Scientist: The surface at issue is a mostly helical face of the target, DUF2017 domain-containing protein, where greasy side chains sit among acidic and basic ones, with loops at the edge. The binder covering it is an antibody Fv: heavy chain HC, light chain LC, each numbered sequentially.
Target: MIVAGRSGGEGVRLVLEAEEAMLLSELADQVDSVLLLGEADDPALGRLLPNAYPDDRAAAKEFERYTRDSLVDGKRQAAQRVRDATAVDDGDDAVVQIELDESEAWGWLTFLTDLRLILAERVGVVEEGEPDADETRDDYLRAAYEWAGFVQGSMLEVLDPIST
Starting binder: VH: EVQLVESGGGLIQPGGSLRLSCAASGLTVSSQKMSWVRQAPGKGLEWVSVLYSNGRTSYAGSVKGRFTISRDNSKNTLYLQMNSLRAEDTAVYYCARFAILDGNDVWGQGTTVTVSS VL: DIQMTQSPSSLSASVGDRVTITCRASQSIGSSLNWYQQKPGKAPKLLIYAASRLRSGVPSRFSGSGSGTDFTLTISSLQPEDFATYYCQQYQFGSPYTFGPGTKVDIK

Backbone model:
């Protein structure tokens, strides 16, 4: 994978191997499914849709009712855009080039955050620096979690090089 | 409610062809990794074919070259075209969407294919 | 393809018994593993996803553990409705979803 500035201006250019694009498309599809079909008590949904009024249960429930559908729709649209941008045809081994303007790039960063929150919950990542309960836990999903963090960090370096 | 409904099963002679259909409601087939799974009488579950959300396909070795998975997005329907059928293809065929990051697995009720002279 | 094996292939147990079923993958699949229950004439029912996550509505006597290549389904106190065949299934990204051969739990 290559992450670079766009030759024509602001934004990000991504160059993905076909396998990387297929994987990212599948992960984006699954984030969309968590948001659409996830169980009400799924701990990942609590991370994606945080309580804005932690001190007031009545206000927290009211906030959740009025804003939840809007947040879910926005997050689903971001995931769907990534899925569609990374689609490849069967048997196509060509690299996938993706040009994102600044607004689209921030949408991708938001999606990568949502993906990492779900992956962290599924693989048991608790806090940064704290040892996991099982080091052998889900090497593939953990690798996806770390890879998404690398992509996100690389995109941020392009979009805001002073902060990095 | 999310629902998958298979149809198109029946009795067919060896060498014949059938097309199975899986009509979906409550989910969009083109945005899902969709699978066909079969179960021969008294046997375990066997994956048959998968259609990835990006259009890529894969097949079990026992059906490769004989079966074709496809979809029609305007009808929200998954298909399995089965050619050159053999007695060992006799099974209940399920379409399914499996839980990967969520807990919401969806199976159809199955459609029976019997290959017998 | 990733090969899945299960042990035992069948077992007989009494109501109230603790039942343990194991599943092994031919390569590391992390926690990308489902457990299914199937009764005769019915489609499989998902019990556990992500190796250890209990699906909503599944009784708490069911639990899953393991990661990498070795996984366990446990029924802490077997009930009459638990006599069925149990399958593990791997769902690692970029590969077909393959099933274990099944473990039949029969009444003793």
What does the starting binder touch there?

Colleague: HC lies along the target's helix from Met22 to Val34, with Lys33 paired to the target's Glu26. LC tucks Phe93 among the target's Leu23, Leu27, Tyr140 and Leu141. The structures and the changes in binding are all computational predictions from a structure model, not laboratory measurements.

Scientist: First step: leucine in place of HC Asp102, in the CDR-H3 loop, where the aspartate rests against the target's Ser33 and Val34. Might this variant be expected to bind the target more poorly?

Colleague: Yes, far poorer binding is expected, so the starting design remains the current lead. The model finds no placement it trusts, so there are no new contacts to read and the cause stays open.

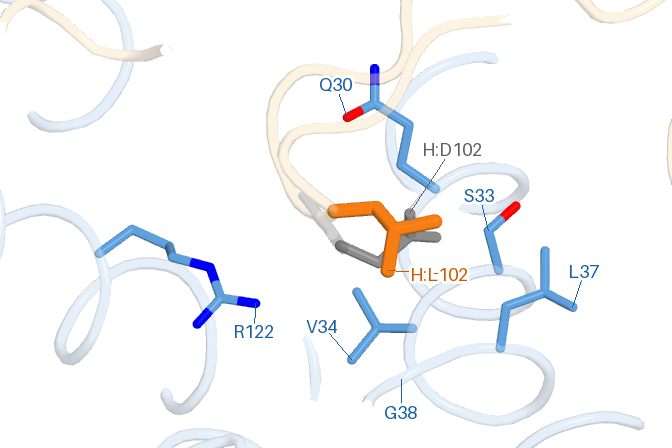
Leucine in place of HC Asp102, near the target's Ser33, Val34 and Leu37; the old side chain is gray, the new one orange and the target's residues blue. In every panel, a dashed line is a polar contact in that particular model; a bond that most other predictions lack is treated as absent in the text.

Scientist: Next, two LC mutations together: arginine in place of Ser28 in CDR-L1, which just reaches the target's Asp139, and tryptophan in place of Gln92 in CDR-L3, which rests on the target's Tyr140. Does the pair undermine what the current lead already does well?

Colleague: Yes, the prediction is that it does, and the lead stands. Yet Arg28 forms a salt bridge with Asp139, and Trp92 covers both Asp139 and Tyr140. Perhaps the bulky tryptophan fits poorly, but the two mutations can't be separated here.

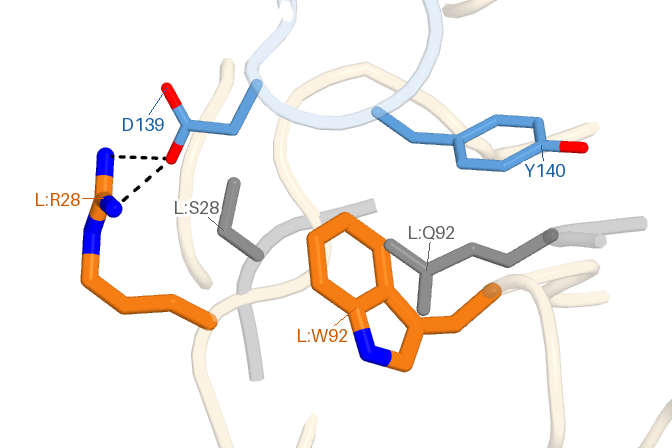
Tryptophan in place of LC Gln92 and arginine in place of LC Ser28, with the target's Asp139 and Tyr140.

Scientist: Now arginine in place of HC Gln32, in CDR-H1, lightly touching the target's Asp29 and Ser33, along with aspartate in place of LC Ser32, in CDR-L1, brushing the target's Leu141. What consequence does this have for binding?

Colleague: Binding is predicted to become far stronger, and this pair is the current lead. HC Arg32 makes salt bridges with the target's Asp29 and Asp32 and hydrogen-bonds to Ser33, despite lying near the target's Arg76 and Arg83. LC Asp32 sits near the target's Asp139, a like charge. The arginine's match to an acidic patch is the likelier source of the gain, though this step alone can't prove it.

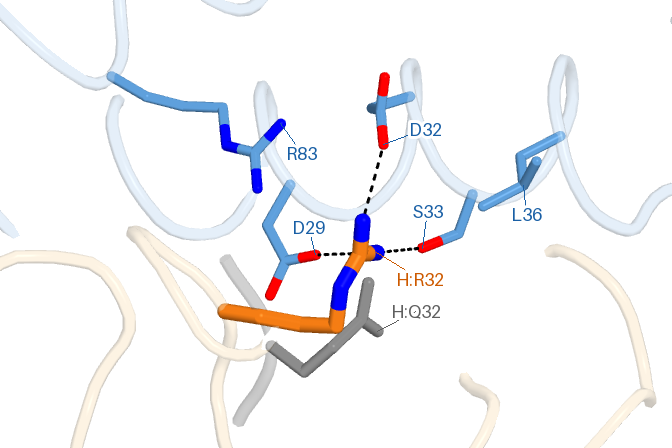
Arginine in place of HC Gln32, with the target's Asp29, Asp32, Ser33 and Arg83.

Scientist: Glutamine in place of HC Leu101, in CDR-H3. The leucine nestles against the target's Gln30, Ile118, Leu119 and Leu141, while its backbone hydrogen-bonds to Gln30 and Arg122. Would that likely compromise the hold on the target?

Colleague: Yes, very likely; the predicted loss is large and the lead is kept. No reliable pose emerges for Gln101. A polar side chain probably suits these largely greasy surroundings badly.

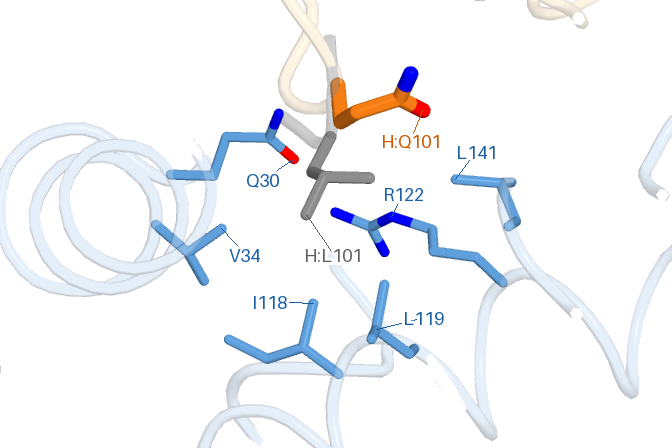
Glutamine in place of HC Leu101, with the target's Gln30, Ile118, Leu119, Arg122 and Leu141.

Scientist: Lysine in place of HC Tyr52, in CDR-H2, whose ring covers the target's Met22, plus aspartate in place of LC Ser31, in CDR-L1, which grazes the target's Asp139. Your verdict: a help, a hindrance, or neither?

Colleague: A hindrance, by the prediction, so the lead is unchanged. Lys52 makes only faint contact with Met22 and Glu26. LC Asp31 gains a salt bridge with the target's Arg122 but also lies near Asp139, which repels it. Losing the aromatic ring over Met22 may be what costs most, though the mutations came together.

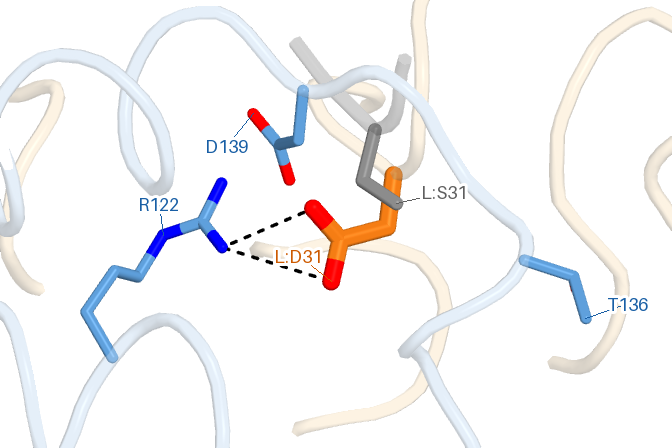
Aspartate in place of LC Ser31, with the target's Arg122, Thr136 and Asp139.

Scientist: Glutamine back in place of HC Arg32, which holds the target's Asp29, Asp32 and Ser33, and lysine in place of LC Gly94, in CDR-L3, whose backbone hydrogen-bonds to the target's Glu26. Might this variant be expected to bind more poorly?

Colleague: Yes, much more poorly, and the lead stays. Gln32 scarcely meets Asp29, and the arginine's salt bridges are gone. LC Lys94 pairs with the target's Glu19 instead of keeping the Glu26 bond. Lost charge pairing at HC position 32 is a plausible cause, but Lys94 could share the blame.

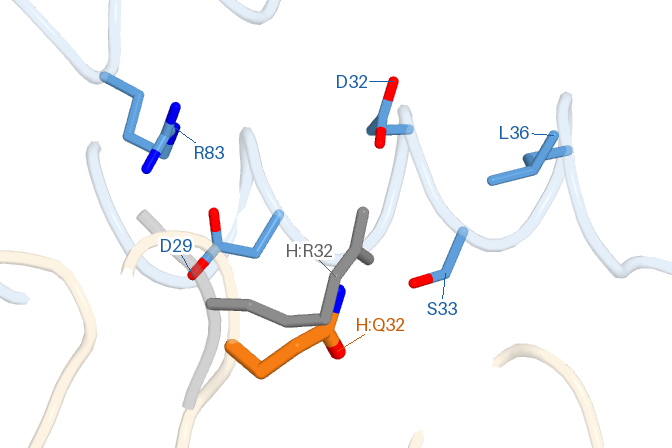
Glutamine in place of HC Arg32, with the target's Asp29, Asp32, Ser33 and Arg83.

Scientist: Serine in place of LC Gln92, in CDR-L3, which in the current lead only skims the target's Tyr140. Does it undermine what the lead does well?

Colleague: No, it is predicted to keep pace, about level with the lead, which is retained. Ser92 has no lasting contact with the target. The glutamine was contributing little contact, so there was probably little to lose.

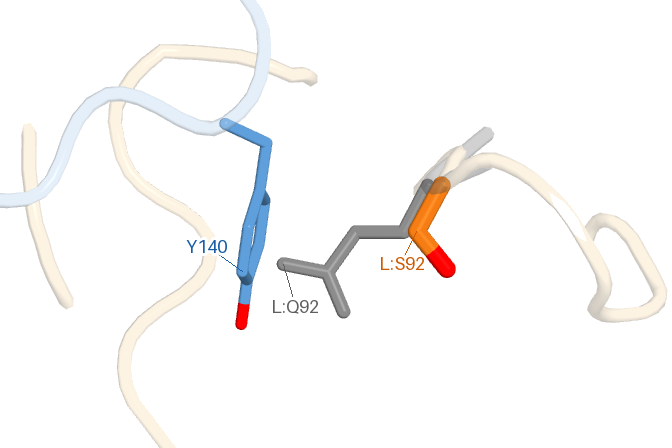
Serine in place of LC Gln92, with the target's Tyr140.

Scientist: Arginine in place of HC Phe98, in CDR-H3, which has no steady target contact, with glutamine in place of LC Arg53, in CDR-L2. That arginine has a salt bridge with the target's Glu121 and side-chain hydrogen bonds to the backbone of Glu121 and Arg122. What consequence does the pair have?

Colleague: Binding is predicted to become much weaker, and the lead holds. Neither new residue is placed reliably. Losing the charge pair with Glu121 may contribute, but nothing here separates that from the swap at Phe98.

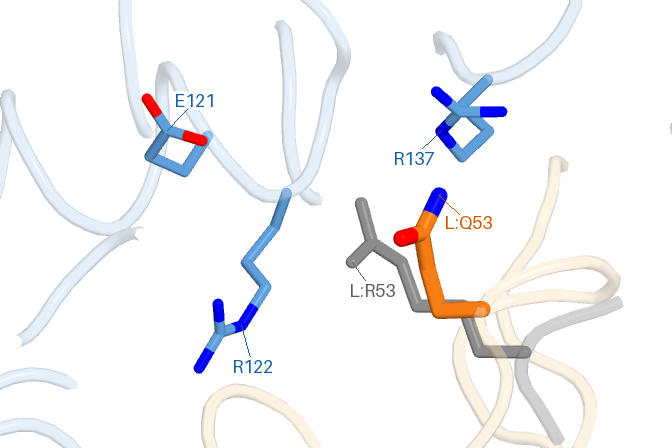
Glutamine in place of LC Arg53, with the target's Glu121, Arg122 and Arg137.

Scientist: Threonine in place of HC Lys33, in CDR-H1. The lysine has a salt bridge with the target's Glu26, and its backbone hydrogen-bonds to the target's Asp29. Would this likely compromise the hold?

Colleague: Unlikely; the hold is predicted to tighten, and this becomes the current lead. Thr33 hydrogen-bonds to Glu26 and keeps the backbone bond to Asp29, while HC Arg32 also rests on Asp29 and HC Asn54 on the target's Ser25. A shorter side chain may simply fit better here, even without the charge pair.

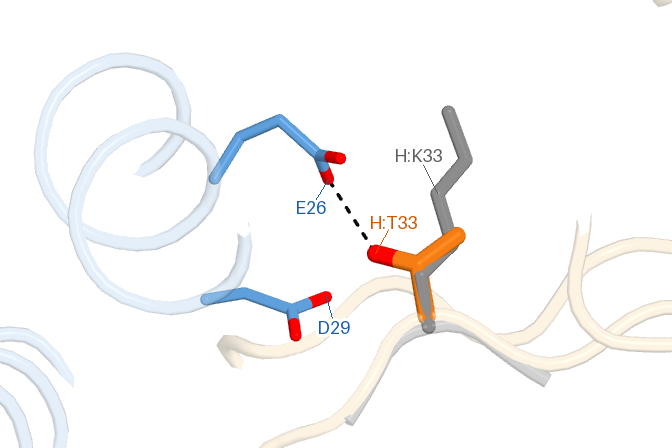
Threonine in place of HC Lys33, with the target's Glu26 and Asp29.

Scientist: Same position: asparagine in place of HC Thr33, which now has those bonds to the target's Glu26 and Asp29. A help, a hindrance, or neither?

Colleague: A severe hindrance, as predicted; the threonine stays. Asn33 still hydrogen-bonds to Glu26, but its backbone loses Asp29 and the whole pose shifts. HC Ser31 also loses its hydrogen bond to the target's Gln80. Asparagine's slightly larger, more polar side chain may disturb the fit, so the bond to Glu26 isn't enough by itself.

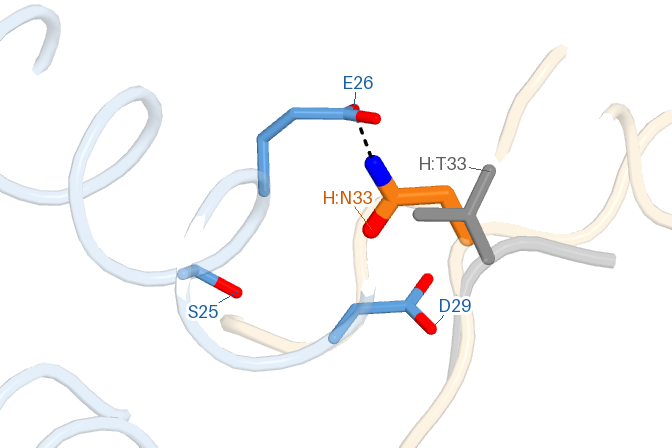
Asparagine in place of HC Thr33, with the target's Ser25, Glu26 and Asp29.

Scientist: Glycine in place of HC Arg32, the CDR-H1 residue paired with the target's Asp29 and Asp32 and bonded to Ser33. Might this variant be expected to bind more poorly?

Colleague: Yes, far more poorly, so the arginine is kept. Gly32 hardly meets Asp29, and although HC Arg97 forms a salt bridge there, it doesn't make up the difference. This is a lone mutation, so it points directly at the arginine: its charge and reach are probably what the acidic patch rewards.

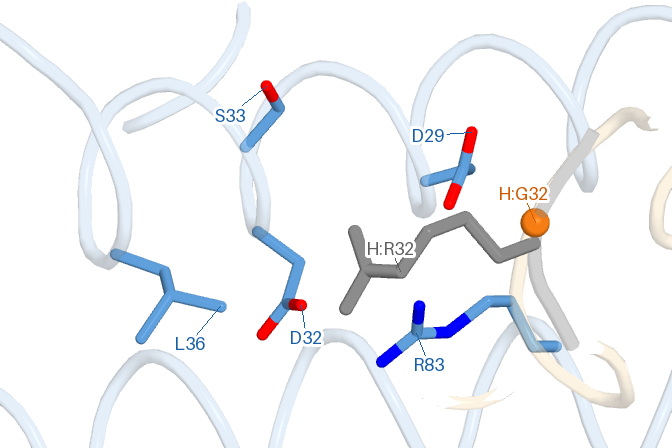
Glycine in place of HC Arg32, with the target's Asp29, Asp32, Ser33 and Arg83.

Scientist: Aspartate in place of HC Tyr52, the CDR-H2 residue lying on the target's Met22. Does it undermine what the lead does well?

Colleague: Yes, badly, according to the prediction, and the lead is untouched. No trustworthy pose results. A small acid can't offer Met22 the broad aromatic surface that tyrosine does, which is a likely reason.

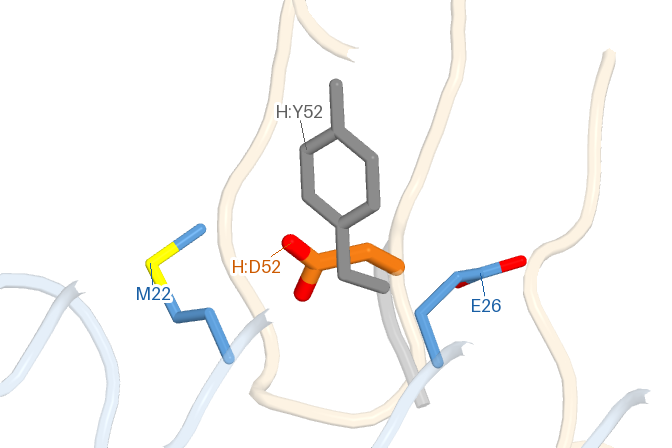
Aspartate in place of HC Tyr52, with the target's Met22 and Glu26.

Scientist: Tyrosine in place of HC Asn54, also in CDR-H2. Asn54 sits against the target's Met22 and Ser25, with backbone hydrogen bonds to Ser25 and Val88. What consequence does that have?

Colleague: Binding is predicted to become weaker, and the lead remains. Tyr54 keeps those contacts and also rests on Glu26 and Val88. Elsewhere, though, HC Tyr52 comes off Met22 and HC Thr57 loses its backbone bond to the target's Asp90. The larger ring perhaps displaces its neighbors.

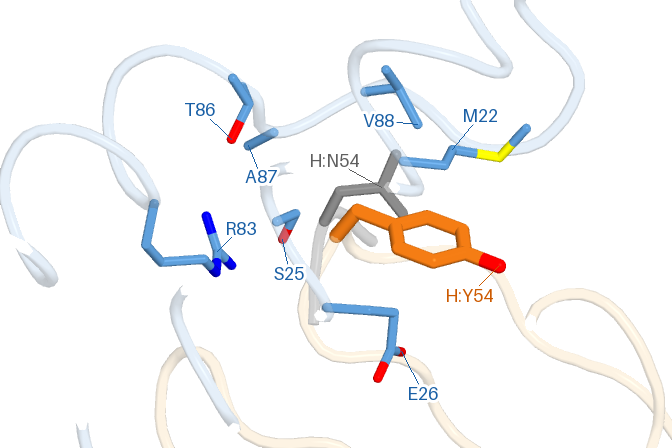
Tyrosine in place of HC Asn54, with the target's Met22, Ser25, Glu26 and Val88.

Scientist: Two CDR-H3 mutations: glutamate in place of HC Ala99, which has no steady target contact, and leucine in place of HC Asp102, which rests on the target's Ser33 and Val34. Would they likely compromise the hold?

Colleague: Unlikely; the hold is predicted to tighten, and the pair becomes the current lead. Glu99 hydrogen-bonds to Ser33, and Leu102 covers Ser33, Val34 and Leu37. HC Arg97 also gains a salt bridge with the target's Asp29. Leucine suits the greasy Val34 and Leu37, but it fared badly alone in the starting design. Whether Glu99 or the other changes since then make the difference is unresolved.

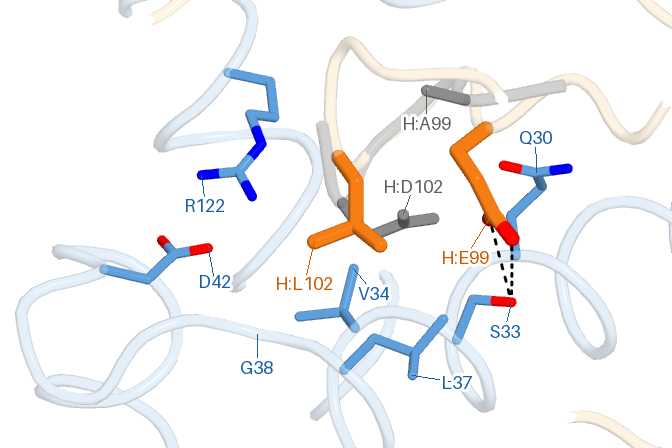
Leucine in place of HC Asp102 and glutamate in place of HC Ala99, with the target's Ser33, Val34 and Leu37.

Scientist: Glutamine in place of HC Arg32, with its bonds to the target's Asp29, Asp32 and Ser33, together with isoleucine in place of LC Asp32, whose side chain hydrogen-bonds to the backbone of the target's Tyr140. Your verdict?

Colleague: A major hindrance, by the prediction; the lead is kept. The pose moves, leaving Gln32 just grazing the target's Glu19 and LC Ile32 against the target's Phe150. Loss of the arginine's charge pairs is again a likely contributor, though the pair is not separated here.

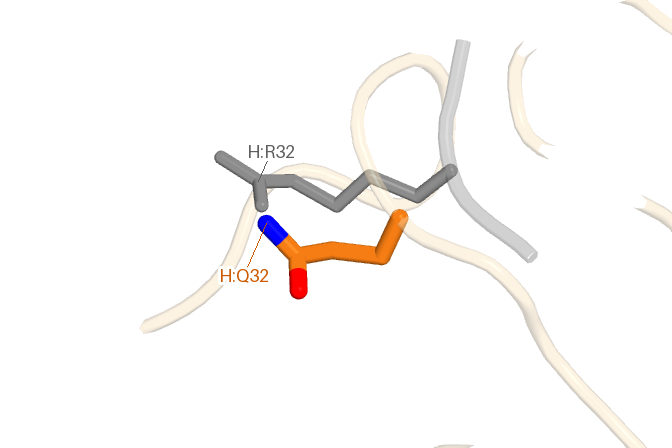
Glutamine in place of HC Arg32, with the old binder laid onto the new pose and no target residue close enough to be drawn.

Scientist: Lysine in place of HC Ser53, in CDR-H2, which hydrogen-bonds to the target's Ser25 and Glu26, and tryptophan in place of LC Phe93, in CDR-L3, set among the target's Leu23, Leu27 and Leu141. Might this variant be expected to bind more poorly?

Colleague: Yes, far more poorly, and the lead stands. No dependable pose appears. Both replacements are bulkier than what they replace, so crowding is a reasonable guess, but the blame can't be divided.

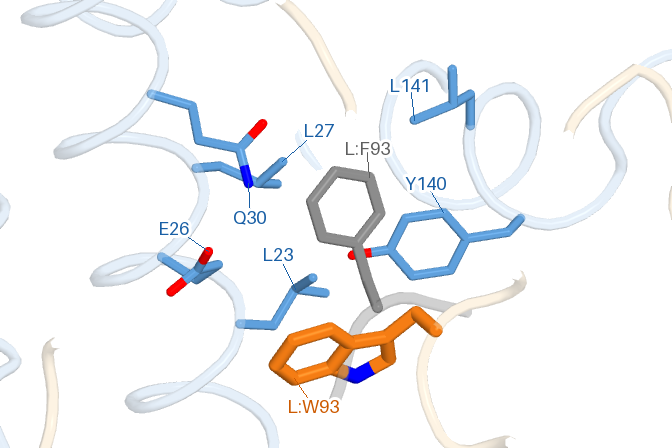
Tryptophan in place of LC Phe93, with the target's Leu23, Leu27, Tyr140 and Leu141.

Scientist: Two CDR-L1 mutations: leucine in place of LC Ile29, which barely reaches the target's Asp138, and isoleucine in place of LC Asp32, bonded to the backbone of the target's Tyr140 but near its like-charged Asp139. Do they undermine what the lead does well?

Colleague: No, they are predicted to keep pace, about equal, so the lead isn't replaced. Leu29 has no steady contact, while Ile32 rests on Tyr140 and Leu141. Greasy contact may roughly offset the lost hydrogen bond.

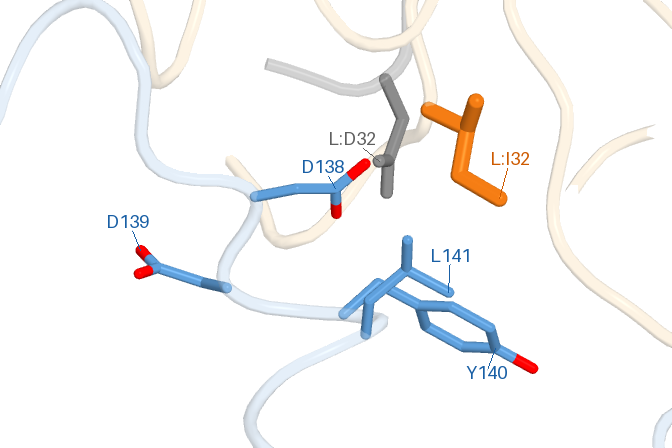
Isoleucine in place of LC Asp32, with the target's Asp138, Asp139, Tyr140 and Leu141.

Scientist: Which design is best overall, then?

Colleague: The one with HC Glu99 and Leu102, which also carries HC Arg32, HC Thr33 and LC Asp32. It is predicted to bind far better than the start.
Final binder: VH: EVQLVESGGGLIQPGGSLRLSCAASGLTVSSRTMSWVRQAPGKGLEWVSVLYSNGRTSYAGSVKGRFTISRDNSKNTLYLQMNSLRAEDTAVYYCARFEILLGNDVWGQGTTVTVSS VL: DIQMTQSPSSLSASVGDRVTITCRASQSIGSDLNWYQQKPGKAPKLLIYAASRLRSGVPSRFSGSGSGTDFTLTISSLQPEDFATYYCQQYQFGSPYTFGPGTKVDIK

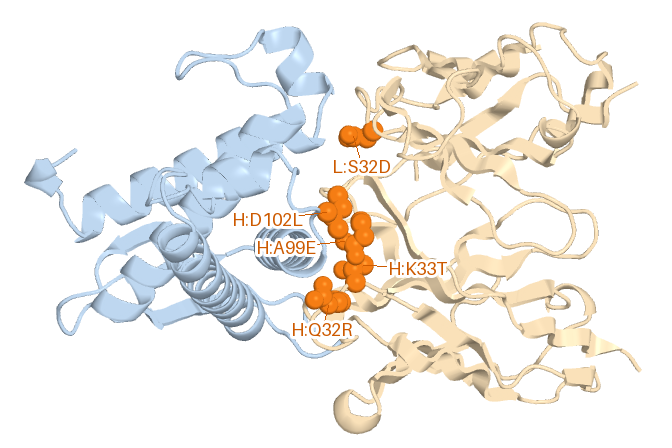
The whole final complex, with the target pale blue, the binder pale orange and the side chains that differ from the start as orange spheres.

Scientist: So what does this target want from a binder?

Colleague: The predictions favor a long positive side chain at HC position 32, facing the target's Asp29 and Asp32; glycine there costs a great deal. At HC 33 they favor a small threonine over lysine, and asparagine is best avoided. HC 52 wants an aromatic ring over the target's Met22, not a charge, and HC 54 does better with asparagine than with a bulky tyrosine. HC 101 should stay greasy. Leucine at HC 102 looks useful alongside Glu99, but not by itself in the starting design.

On LC, position 92 tolerates serine, and position 32 appears to accept either aspartate or isoleucine. Phe93 fills a greasy pocket and is worth keeping, as are HC Ser53, LC Arg53 and LC Gly94, but those were only changed alongside other residues, so that advice is tentative. The broader lesson is that an added contact doesn't guarantee a predicted gain: it has to come without disturbing the rest of the interface.